# Side-chain preferences of a minibinder against an ABM domain-containing protein

The surface covered by the binder combined an acidic patch, a few hydrophobic side chains and both ends of the target chain. The target was an ABM domain-containing protein from Cytophagales, and the binder was a helical minibinder of 91 residues. All structures and binding effects described here were computed, and none was measured.

Target sequence: MKMYQLVWHYECSPDQKDQFEEAYRRNGTWFHFYEKSDDYLGQELIKKVDKNDYLVIDSWVCKDSYESFLSINKAEYDQLNEQCKSLYSKEEFLGFYETVDH

Starting binder sequence: DYRRALEDLLRLMARAGISDRLYEFLRAFVEALIAAGDPRDIRQYLRILKVIFRKIMRRSSGGSAAGAAVRRAARRLLREVEERIRRRSDR

Modelled complex:
């Protein structure tokens, strides 16, 4: 059984760190937005040791579920993006990934 | 057995109006977990199954009798799945 994951990279200045983490952590702003979908499987926030660089990993049952959710909720998604732009100095989408079984 | 627990949960979720998609994902991950041979895959699938269980608990939390029945059935299913995995594991 494979999950579909989106991986994002963010860089923050020291002034942005606390508010970024509040918005992007589990049970934060984006988590509650995506949790409206039953197909959303959760979020992980990982920080680089001794830096304000982050990976955000969102897991979904499949790509189509994610894309459908964004299409339906586009207005709120765009609003949240605007609200969160000031929380980081760089945002980069690293791609779509699948889990691999051992 | 876990199959009966899964069928009971489906019936109760339908009565409570909980999403068919959520049941479909639950069923798929339970079957994947039971079929998995590698302990690392078993741990990963069990983690995901618990995420789905928490979604079900949240969606059924409204204090109704129907919601309470769903939560009981979900906890029973998790117990049955974990017991089956435990019996398969030679330690």
């Amino acid at each position: 059984m494979k999950m579909y994951q989106l991986v994002w990279h963010y860089e923050c200045s020291p002034d942005q760190k606390d508010q970024f983490e509040e918005a992007y952590r589990r049970n934060g702003t984006w988590f509650h937005f995506y949790e409206k979908s039953d197909d959303y499987l959760g979020q992980e926030l990982i920080k680089k040791v001794d830096k304000n660089d982050y990976l955000v990993i969102d897991s979904w049952v499949c790509k189509d579920s994610y894309e459908s959710f964004l299409s339906i909720n586009k207005a709120e998604y765009d609003q949240l993006n605007e609200q969160c732009k000031s929380l980081y100095s760089k945002e980069e989408f690293l791609g779509f990934y699948e889990t691999v079984d051992h | 057995d876990y199959r009966r627990a899964l069928e009971d949960l489906l019936r109760l979720m339908a009565r409570a109006g909980i999403s068919d998609r959520l049941y479909e994902f639950l069923r798929a991950f339970v079957e994947a977990l039971i079929a998995a041979g590698d302990p690392r895959d078993i741990r990963q699938y069990l983690r995901i199954l618990k995420v789905i269980f928490r979604k079900i608990m949240r969606r059924s939390s409204g204090g109704s009798a129907a919601g309470a029945a769903v939560r009981r059935a979900a906890r029973r299913l998790l117990r049955e799945v974990e017991e089956r995995i435990r019996r398969r594991s030679d330690r």

Helices 2 and 3 of the starting binder lay across the target's Met1, Met3, Leu41 and Val61. On one side, binder Arg21, Lys55 and Arg59 met the acidic patch of target Glu35, Asp38 and Asp39. On the other, binder Arg40, Asp41 and Tyr45 met the target's C-terminal Asp101 and His102. A script chose the substitutions, and each mutant was compared with the parent sequence, meaning the best design up to that point. Substitutions always refer to the binder.

## The hydrophobic centre and its margins

I18L+F25A+V51A was predicted to be helpful. In helix 2, Ala25 kept the contact that phenylalanine had made with target Val61, while in helix 3, Ala51 only grazed target Leu41, against which valine had rested. Leu18, in a loop, began to brush target Asp38. Elsewhere, binder Ile52 settled against target Leu41, binder Phe29 reached target Lys2, and binder Lys55 hydrogen-bonded to the backbone of target Glu35. Smaller side chains may have let the helices seat differently. This mutant became the parent sequence.

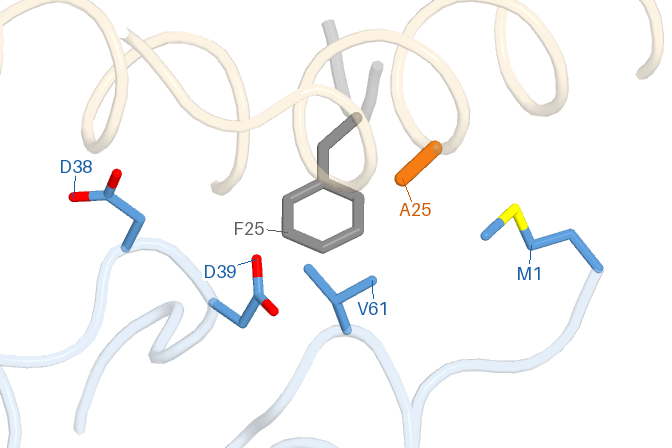
F25A is shown near target Met1, Asp38, Asp39 and Val61, with the old side chain in gray, the new one in orange and target residues in blue. Only one of the repeated predictions is pictured each time, with dashes for its possible hydrogen bonds; some don't hold up in repeat predictions, and the text doesn't count them.

D38S+I52V was predicted to be harmful, and no reliable bound arrangement emerged. In the parent sequence, the binder's own loop residue Asp38 lightly touched target His102, and its Ile52 lay against target Leu41. Valine is one carbon smaller and may have covered that leucine less well, although its effect was not isolated.

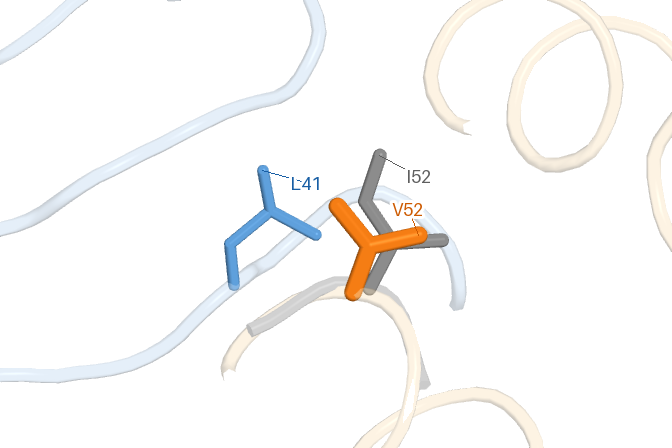
I52V is shown beside target Leu41.

R15G+F29Y+I48S+A51L was predicted to be very helpful. Tyr29 in helix 2 kept the ring contact with target Met1, exchanged target Lys2 for Met3, and added a hydrogen bond to the Met3 backbone. In helix 3, Ile48 had rested on target Met3 and Thr99, whereas serine only skimmed Met3, which the larger Leu51 now reached. Binder Gln44 gained contacts with target Thr99 and Asp101, and binder Asp38 with target His102. Position 15 in helix 1 made no lasting contact in either form. A better fit around target Met3 was a plausible explanation, and all four substitutions were carried forward.

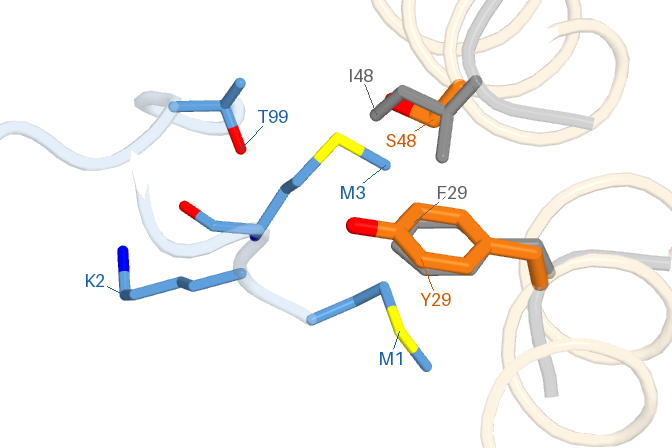
F29Y and I48S are shown with target Met1, Lys2, Met3 and Thr99.

R21S+L22H+A32E+R58K was predicted to be strongly harmful, leaving the binder's placement uncertain. In helix 2, Arg21 had contacted target Asp39, Cys62 and Ser65, Leu22 had bordered target Leu41, Val61 and the acidic patch, and Ala32 had grazed target Met1. Arg58 in helix 3 had lain against target Phe31 while forming a salt bridge with Glu35. Polar groups at the hydrophobic margin, or the loss of arginine's flat guanidinium group at position 58, could have been responsible.

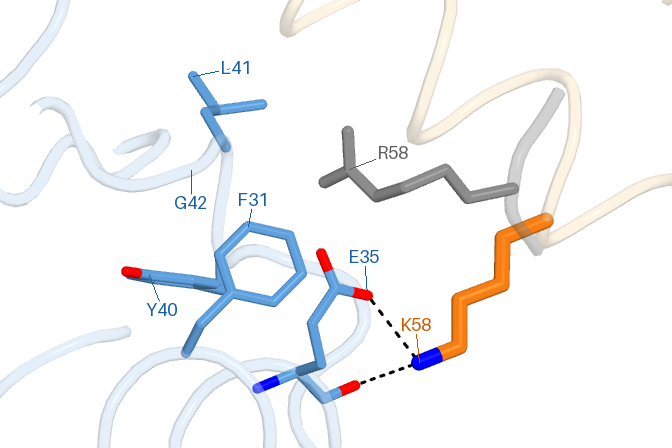
R58K is shown among target Phe31, Glu35, Tyr40, Leu41 and Gly42.

## The target's C-terminal tail

For R21S+Y29F+D41R+R84K, the predicted effect was harmful. Asp41, early in helix 3, had hydrogen-bonded to target His102, including its backbone, despite sitting near the like charge of target Asp101. Arginine stayed against His102 but lost those bonds and formed no salt bridge with Asp101. Binder Phe29 still touched target Met1 and Met3 but, lacking the hydroxyl, lost the backbone hydrogen bond. Binder Ser21 hydrogen-bonded to target Asp39, and position 84 in helix 4 remained off the interface. The losses at either 29 or 41 could have accounted for the result.

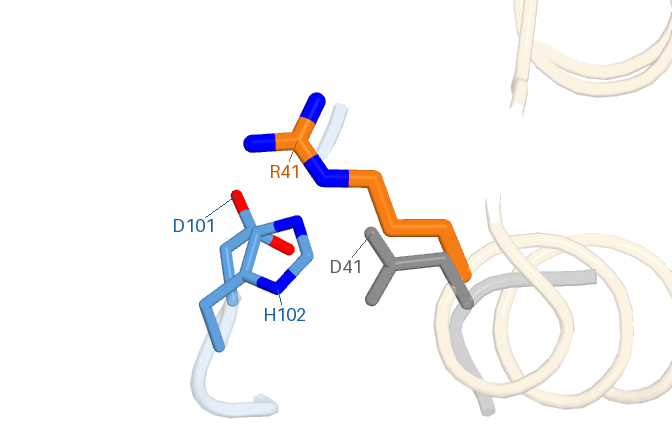
D41R is shown with target Asp101 and His102.

D41R+E83A was also predicted to be harmful. Position 83 in helix 4 had no stable contact with the target, so this mutant pointed more directly to position 41. The aspartate's hydrogen bonds to target His102 again disappeared, as did the contacts of binder Asp38 and Arg40 with that histidine and of binder Tyr29 with target Met1. New hydrogen bonds from binder Tyr29 and Tyr45 to the tail apparently did not compensate.

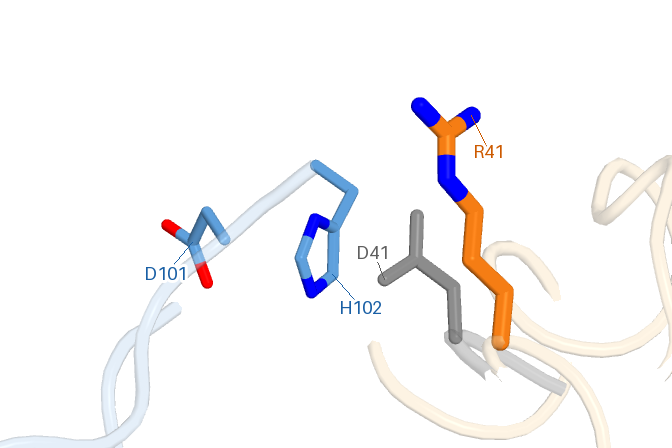
Target Asp101 and His102 are drawn beside D41R.

D41R+R88V was predicted to be severely harmful and gave no dependable model of the complex. Removing the aspartate presumably cost the same bonds to target His102. Arg88 in helix 4 had not engaged the target, so the contacts did not explain the larger penalty.

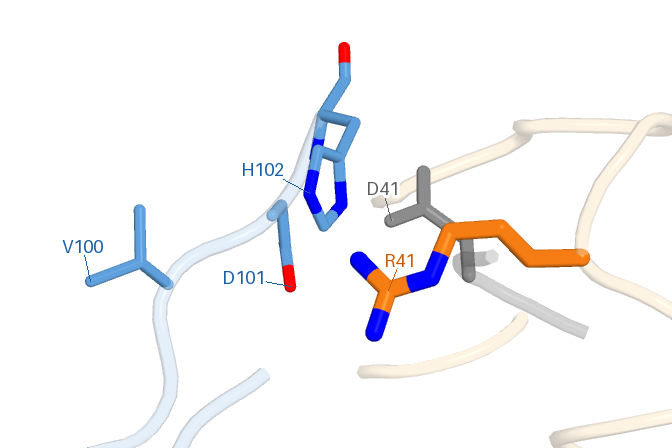
D41R is shown near target Val100, Asp101 and His102, with the mutant laid onto the parent's pose.

## From the methionines to the acidic patch

L18P+L51M was predicted to be very harmful, and the binder could not be placed with confidence. Binder Leu18 had only brushed target Asp38, whereas Leu51 had rested on target Met3. Proline may have distorted the loop, or the more flexible methionine may have fitted less well despite being hydrophobic.

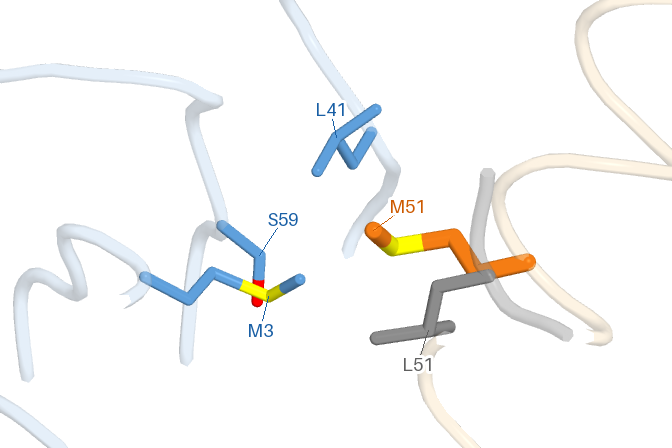
L51M is shown with target Met3, Leu41 and Ser59, with the mutant superimposed on the parent's pose.

The prediction for A28I+S48F+K55W was likewise strongly harmful, with no well-defined complex. Lys55 in helix 3 had stretched along target Asp38, Tyr40 and Leu41, forming a salt bridge with Glu35 and hydrogen bonds to the backbone of Ser37 and Tyr40. Tryptophan offered no equivalent of that charged amino group. The other substitutions put bulk where the binder's small Ala28 and Ser48 had faced target Met1 and Met3, so crowding may have contributed.

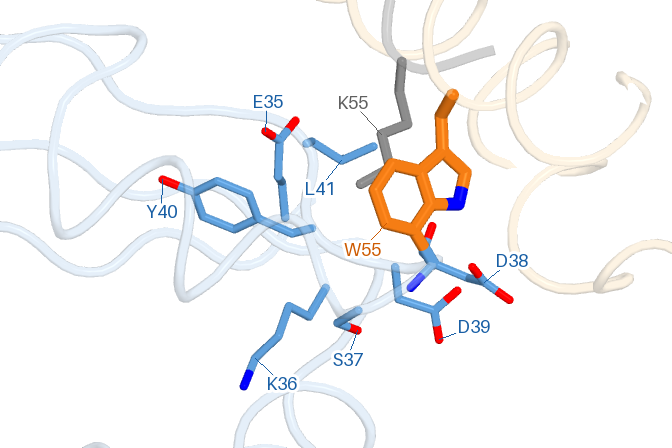
K55W is shown against the target stretch from Glu35 to Leu41.

R21S+Y23I was predicted to be very helpful. Binder Arg21 had lain against target Asp39 and Cys62 and hydrogen-bonded to Ser65, while serine made only glancing contact with target Asp39, Val61 and Ser65. Position 23, also in helix 2, had no persistent target contact before or after, and binder Asp38 loosened from target His102. These contacts did not explain the gain. R21S had also appeared in two mutants predicted to be harmful, so it could not be credited alone. Both substitutions entered the parent sequence.

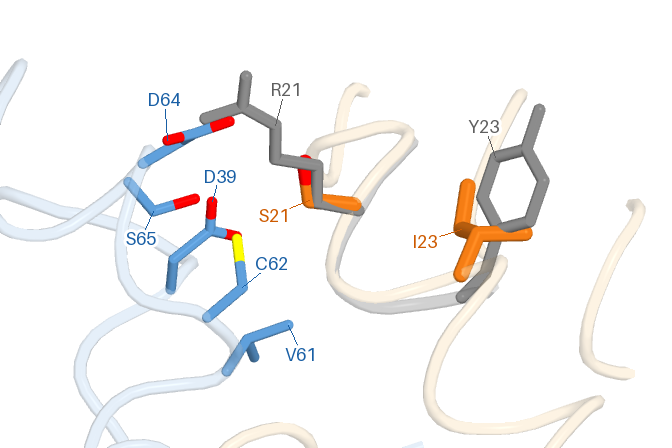
R21S and Y23I are shown with target Asp39, Val61, Cys62, Asp64 and Ser65.

S19R+D38Q+R40E was predicted to be highly harmful. The binder's loop residue Ser19 had hydrogen-bonded to target Asp38 and Asp39, and arginine traded these bonds for a salt bridge with Asp39. Across the interface, binder Gln38 and Glu40 lost touch with target His102, and binder Ala28 and Tyr29 came away from target Met1. The new charge pair seemed a poor exchange for contacts at both ends of the target chain.

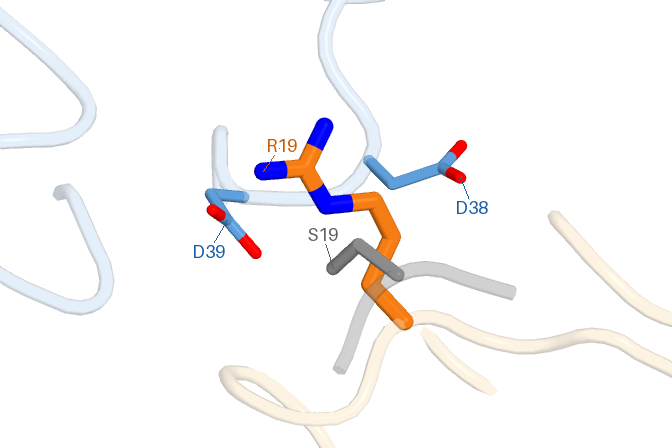
S19R is shown beside target Asp38 and Asp39.

E24Q+L51H+K55L was predicted to be very harmful, and its binding mode was unresolved. Glu24 in helix 2 had made no steady contact, which made the other positions likelier causes. Histidine put a polar ring where binder Leu51 had met target Met3. Leucine at 55 could supply neither the salt bridge to target Glu35 nor the lysine's hydrogen bonds to the target backbone.

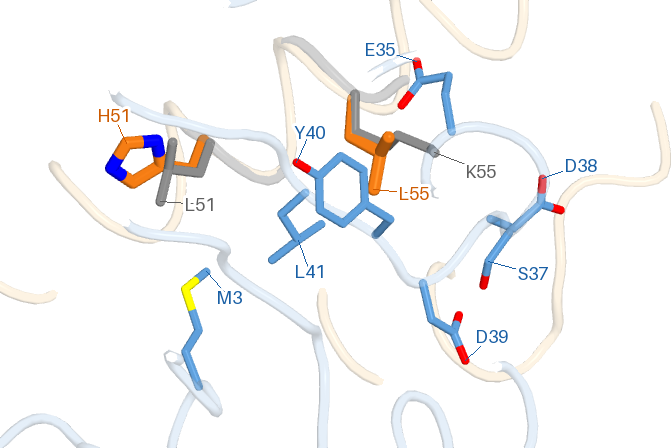
K55L and L51H are shown on the parent's pose near target Met3, Glu35 and Ser37 through Leu41.

A strongly harmful effect was predicted for S21N+L22N+Y29W+L51Q, again without a trustworthy placement. Binder Ser21 and Leu22 had made only light contacts around target Asp39 and Val61, but Tyr29 and Leu51 had both pressed against target Met3. Tryptophan probably could not reproduce the geometry of the tyrosine's hydrogen bond, and replacing both leucines with amides made the binding face less hydrophobic.

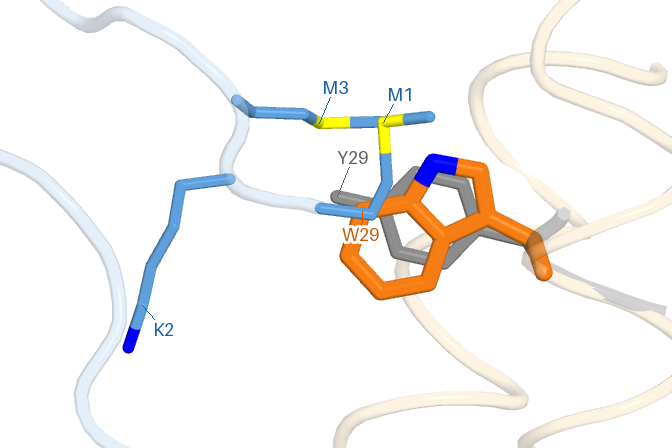
Y29W is shown with target Met1, Lys2 and Met3, with the mutant overlaid on the parent's pose.

## Along the face of helix 3

L18R+S48P+R59A was predicted to be harmful. Ala59 gave up the salt bridge to target Asp38, but binder Arg18 formed one where leucine had scarcely made contact. Binder Pro48 lay against target Met3, as serine did in this parent sequence. However, binder Tyr29 lost its packing against Met3, and binder Arg40 left target His102. Proline lacks the backbone amide hydrogen used within a helix and may have disturbed helix 3.

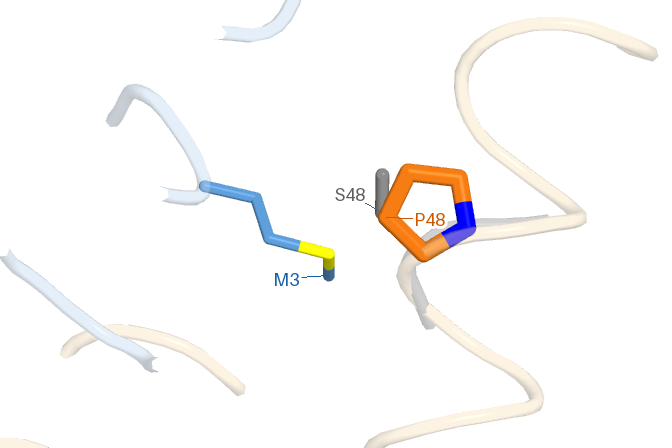
S48P is shown next to target Met3.

R40P+Q44E+R58K was predicted to be severely harmful and yielded no convincing complex. Binder Arg40 and Gln44 had contacted target His102 and Thr99, respectively, and glutamate at 44 may have been repelled by nearby target Asp101. Binder Arg58 had combined contact with target Phe31, a salt bridge to Glu35 and a hydrogen bond to the Leu41 backbone. Lysine preserved the charge but perhaps could not serve all these roles.

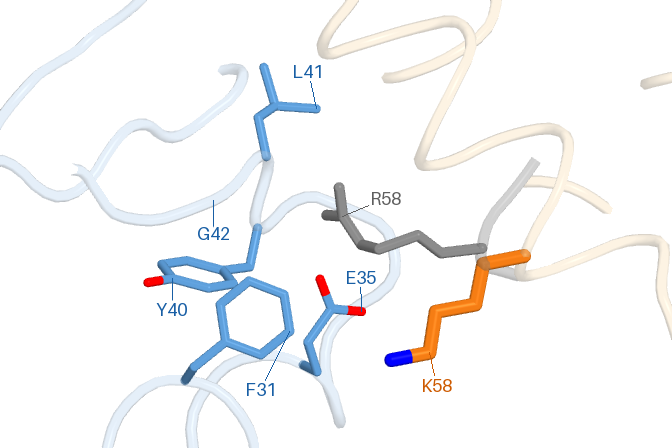
Target Phe31, Glu35, Tyr40, Leu41 and Gly42 are drawn around R58K.

With E24D+L51K+R59P, the prediction was very harmful and the bound orientation uncertain. Binder Glu24 had lain outside the interface. Lys51 brought a charge to the hydrophobic site at target Met3, while Pro59 removed the arginine that had paired with target Asp38 and may also have disrupted the helix.

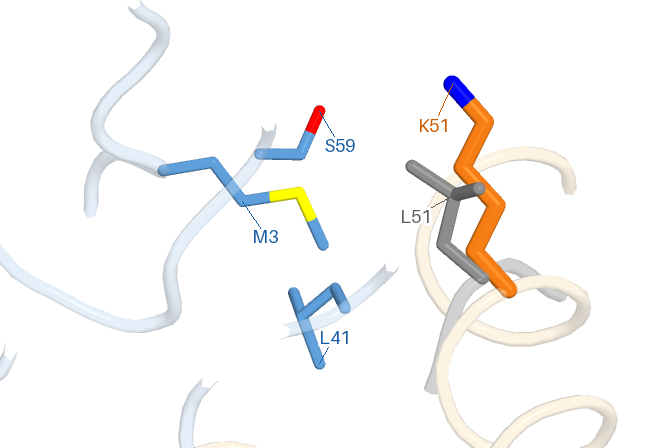
L51K is shown near target Met3, Leu41 and Ser59, with the mutant placed in the parent's pose.

D41Q+Y45M+S48A+K55R was predicted to be highly harmful, and no reliable structure of the complex was obtained. Binder Asp41 and Tyr45 had hydrogen-bonded to target His102 and Asp101, respectively, and binder Ser48 had adjoined target Met3. Methionine lacked the tyrosine's hydroxyl, and arginine may have been too broad for the site of binder Lys55, but these effects could not be separated.

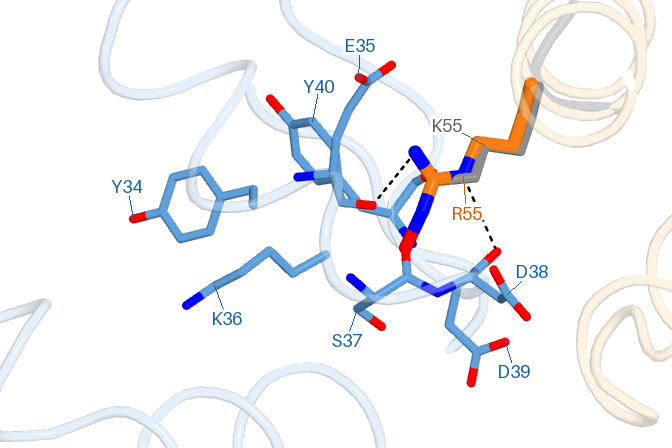
K55R is shown with the target segment from Tyr34 to Tyr40.

D41R+Q44S+R59K was predicted to be very harmful. Binder Lys59 retained the salt bridge with target Asp38, and Ser44 exchanged glutamine's contact with target Thr99 for a hydrogen bond to Asp101. Binder Arg41 once more touched target His102 without hydrogen-bonding to it. Binder Arg40 also lost that histidine, and Tyr29 no longer lay against target Met3. The recurring pattern suggested that aspartate helped hold the target's tail in place.

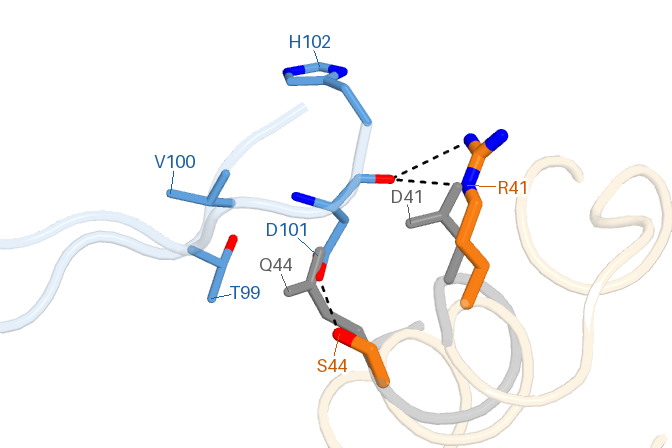
D41R and Q44S are shown with target Thr99, Val100, Asp101 and His102.

R40D+D41F+Q44N was predicted to be harmful. Binder Asp40 lost the arginine's contact with target His102, and Phe41 rested against the histidine without the aspartate's hydrogen bonds. Binder Asn44 and Tyr45 both hydrogen-bonded to His102, giving up the earlier contacts with target Thr99 and Asp101, respectively. The rearranged network appeared to be an incomplete replacement.

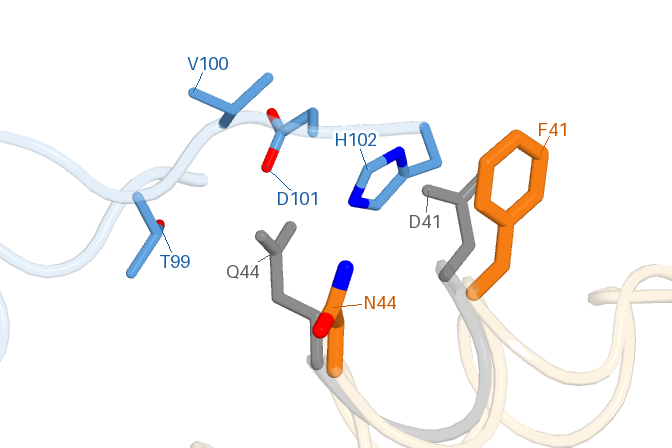
D41F and Q44N are shown beside target Thr99 through His102.

## The interface as a whole

The best design carried R15G+I18L+R21S+Y23I+F25A+F29Y+I48S+V51L relative to the start. Together these substitutions were predicted to be very helpful, and the interface was modelled with confidence.

Final binder sequence: DYRRALEDLLRLMAGAGLSDSLIEALRAYVEALIAAGDPRDIRQYLRSLKLIFRKIMRRSSGGSAAGAAVRRAARRLLREVEERIRRRSDR

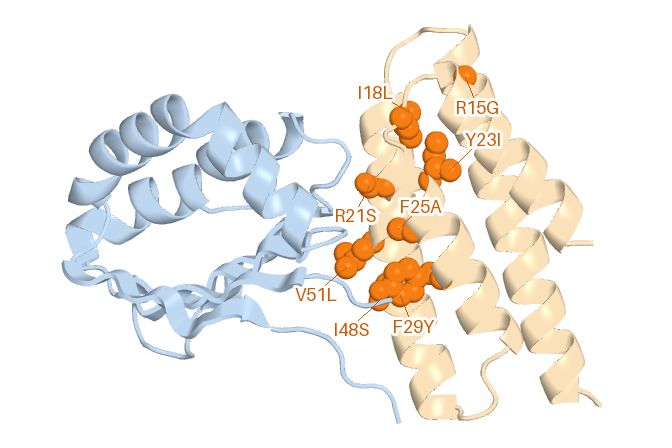
The final complex is shown with the target in pale blue, the binder in pale orange and the side chains that differ from the start as orange spheres.

Because substitutions always came in groups, the preferences at single positions remained inferences. At the centre, the predictions favored a close hydrophobic fit, with binder Ala25 against target Val61, binder Ala28 against target Met1, and binder Leu51 and Ile52 over the patch of target Met3 and Leu41. Beside them, they favored a small serine at 48 and a tyrosine at 29, whose ring met both target methionines while its hydroxyl could reach the backbone.

At the acidic patch, the predictions favored binder Lys55 and Arg58, which each combined charge pairing, packing and hydrogen bonding to the target backbone, supported by Ser19 and a positive charge at 59. At the target's tail, they favored binder Arg40, Gln44, Tyr45 and especially Asp41, whose hydrogen bonds to target His102 appeared to outweigh the neighbouring like charge. They disfavored mutants that replaced binder Asp41, Lys55 or Arg58, put polar residues or methionine at 51, added bulk at 28 and 48, or introduced proline along the binding face.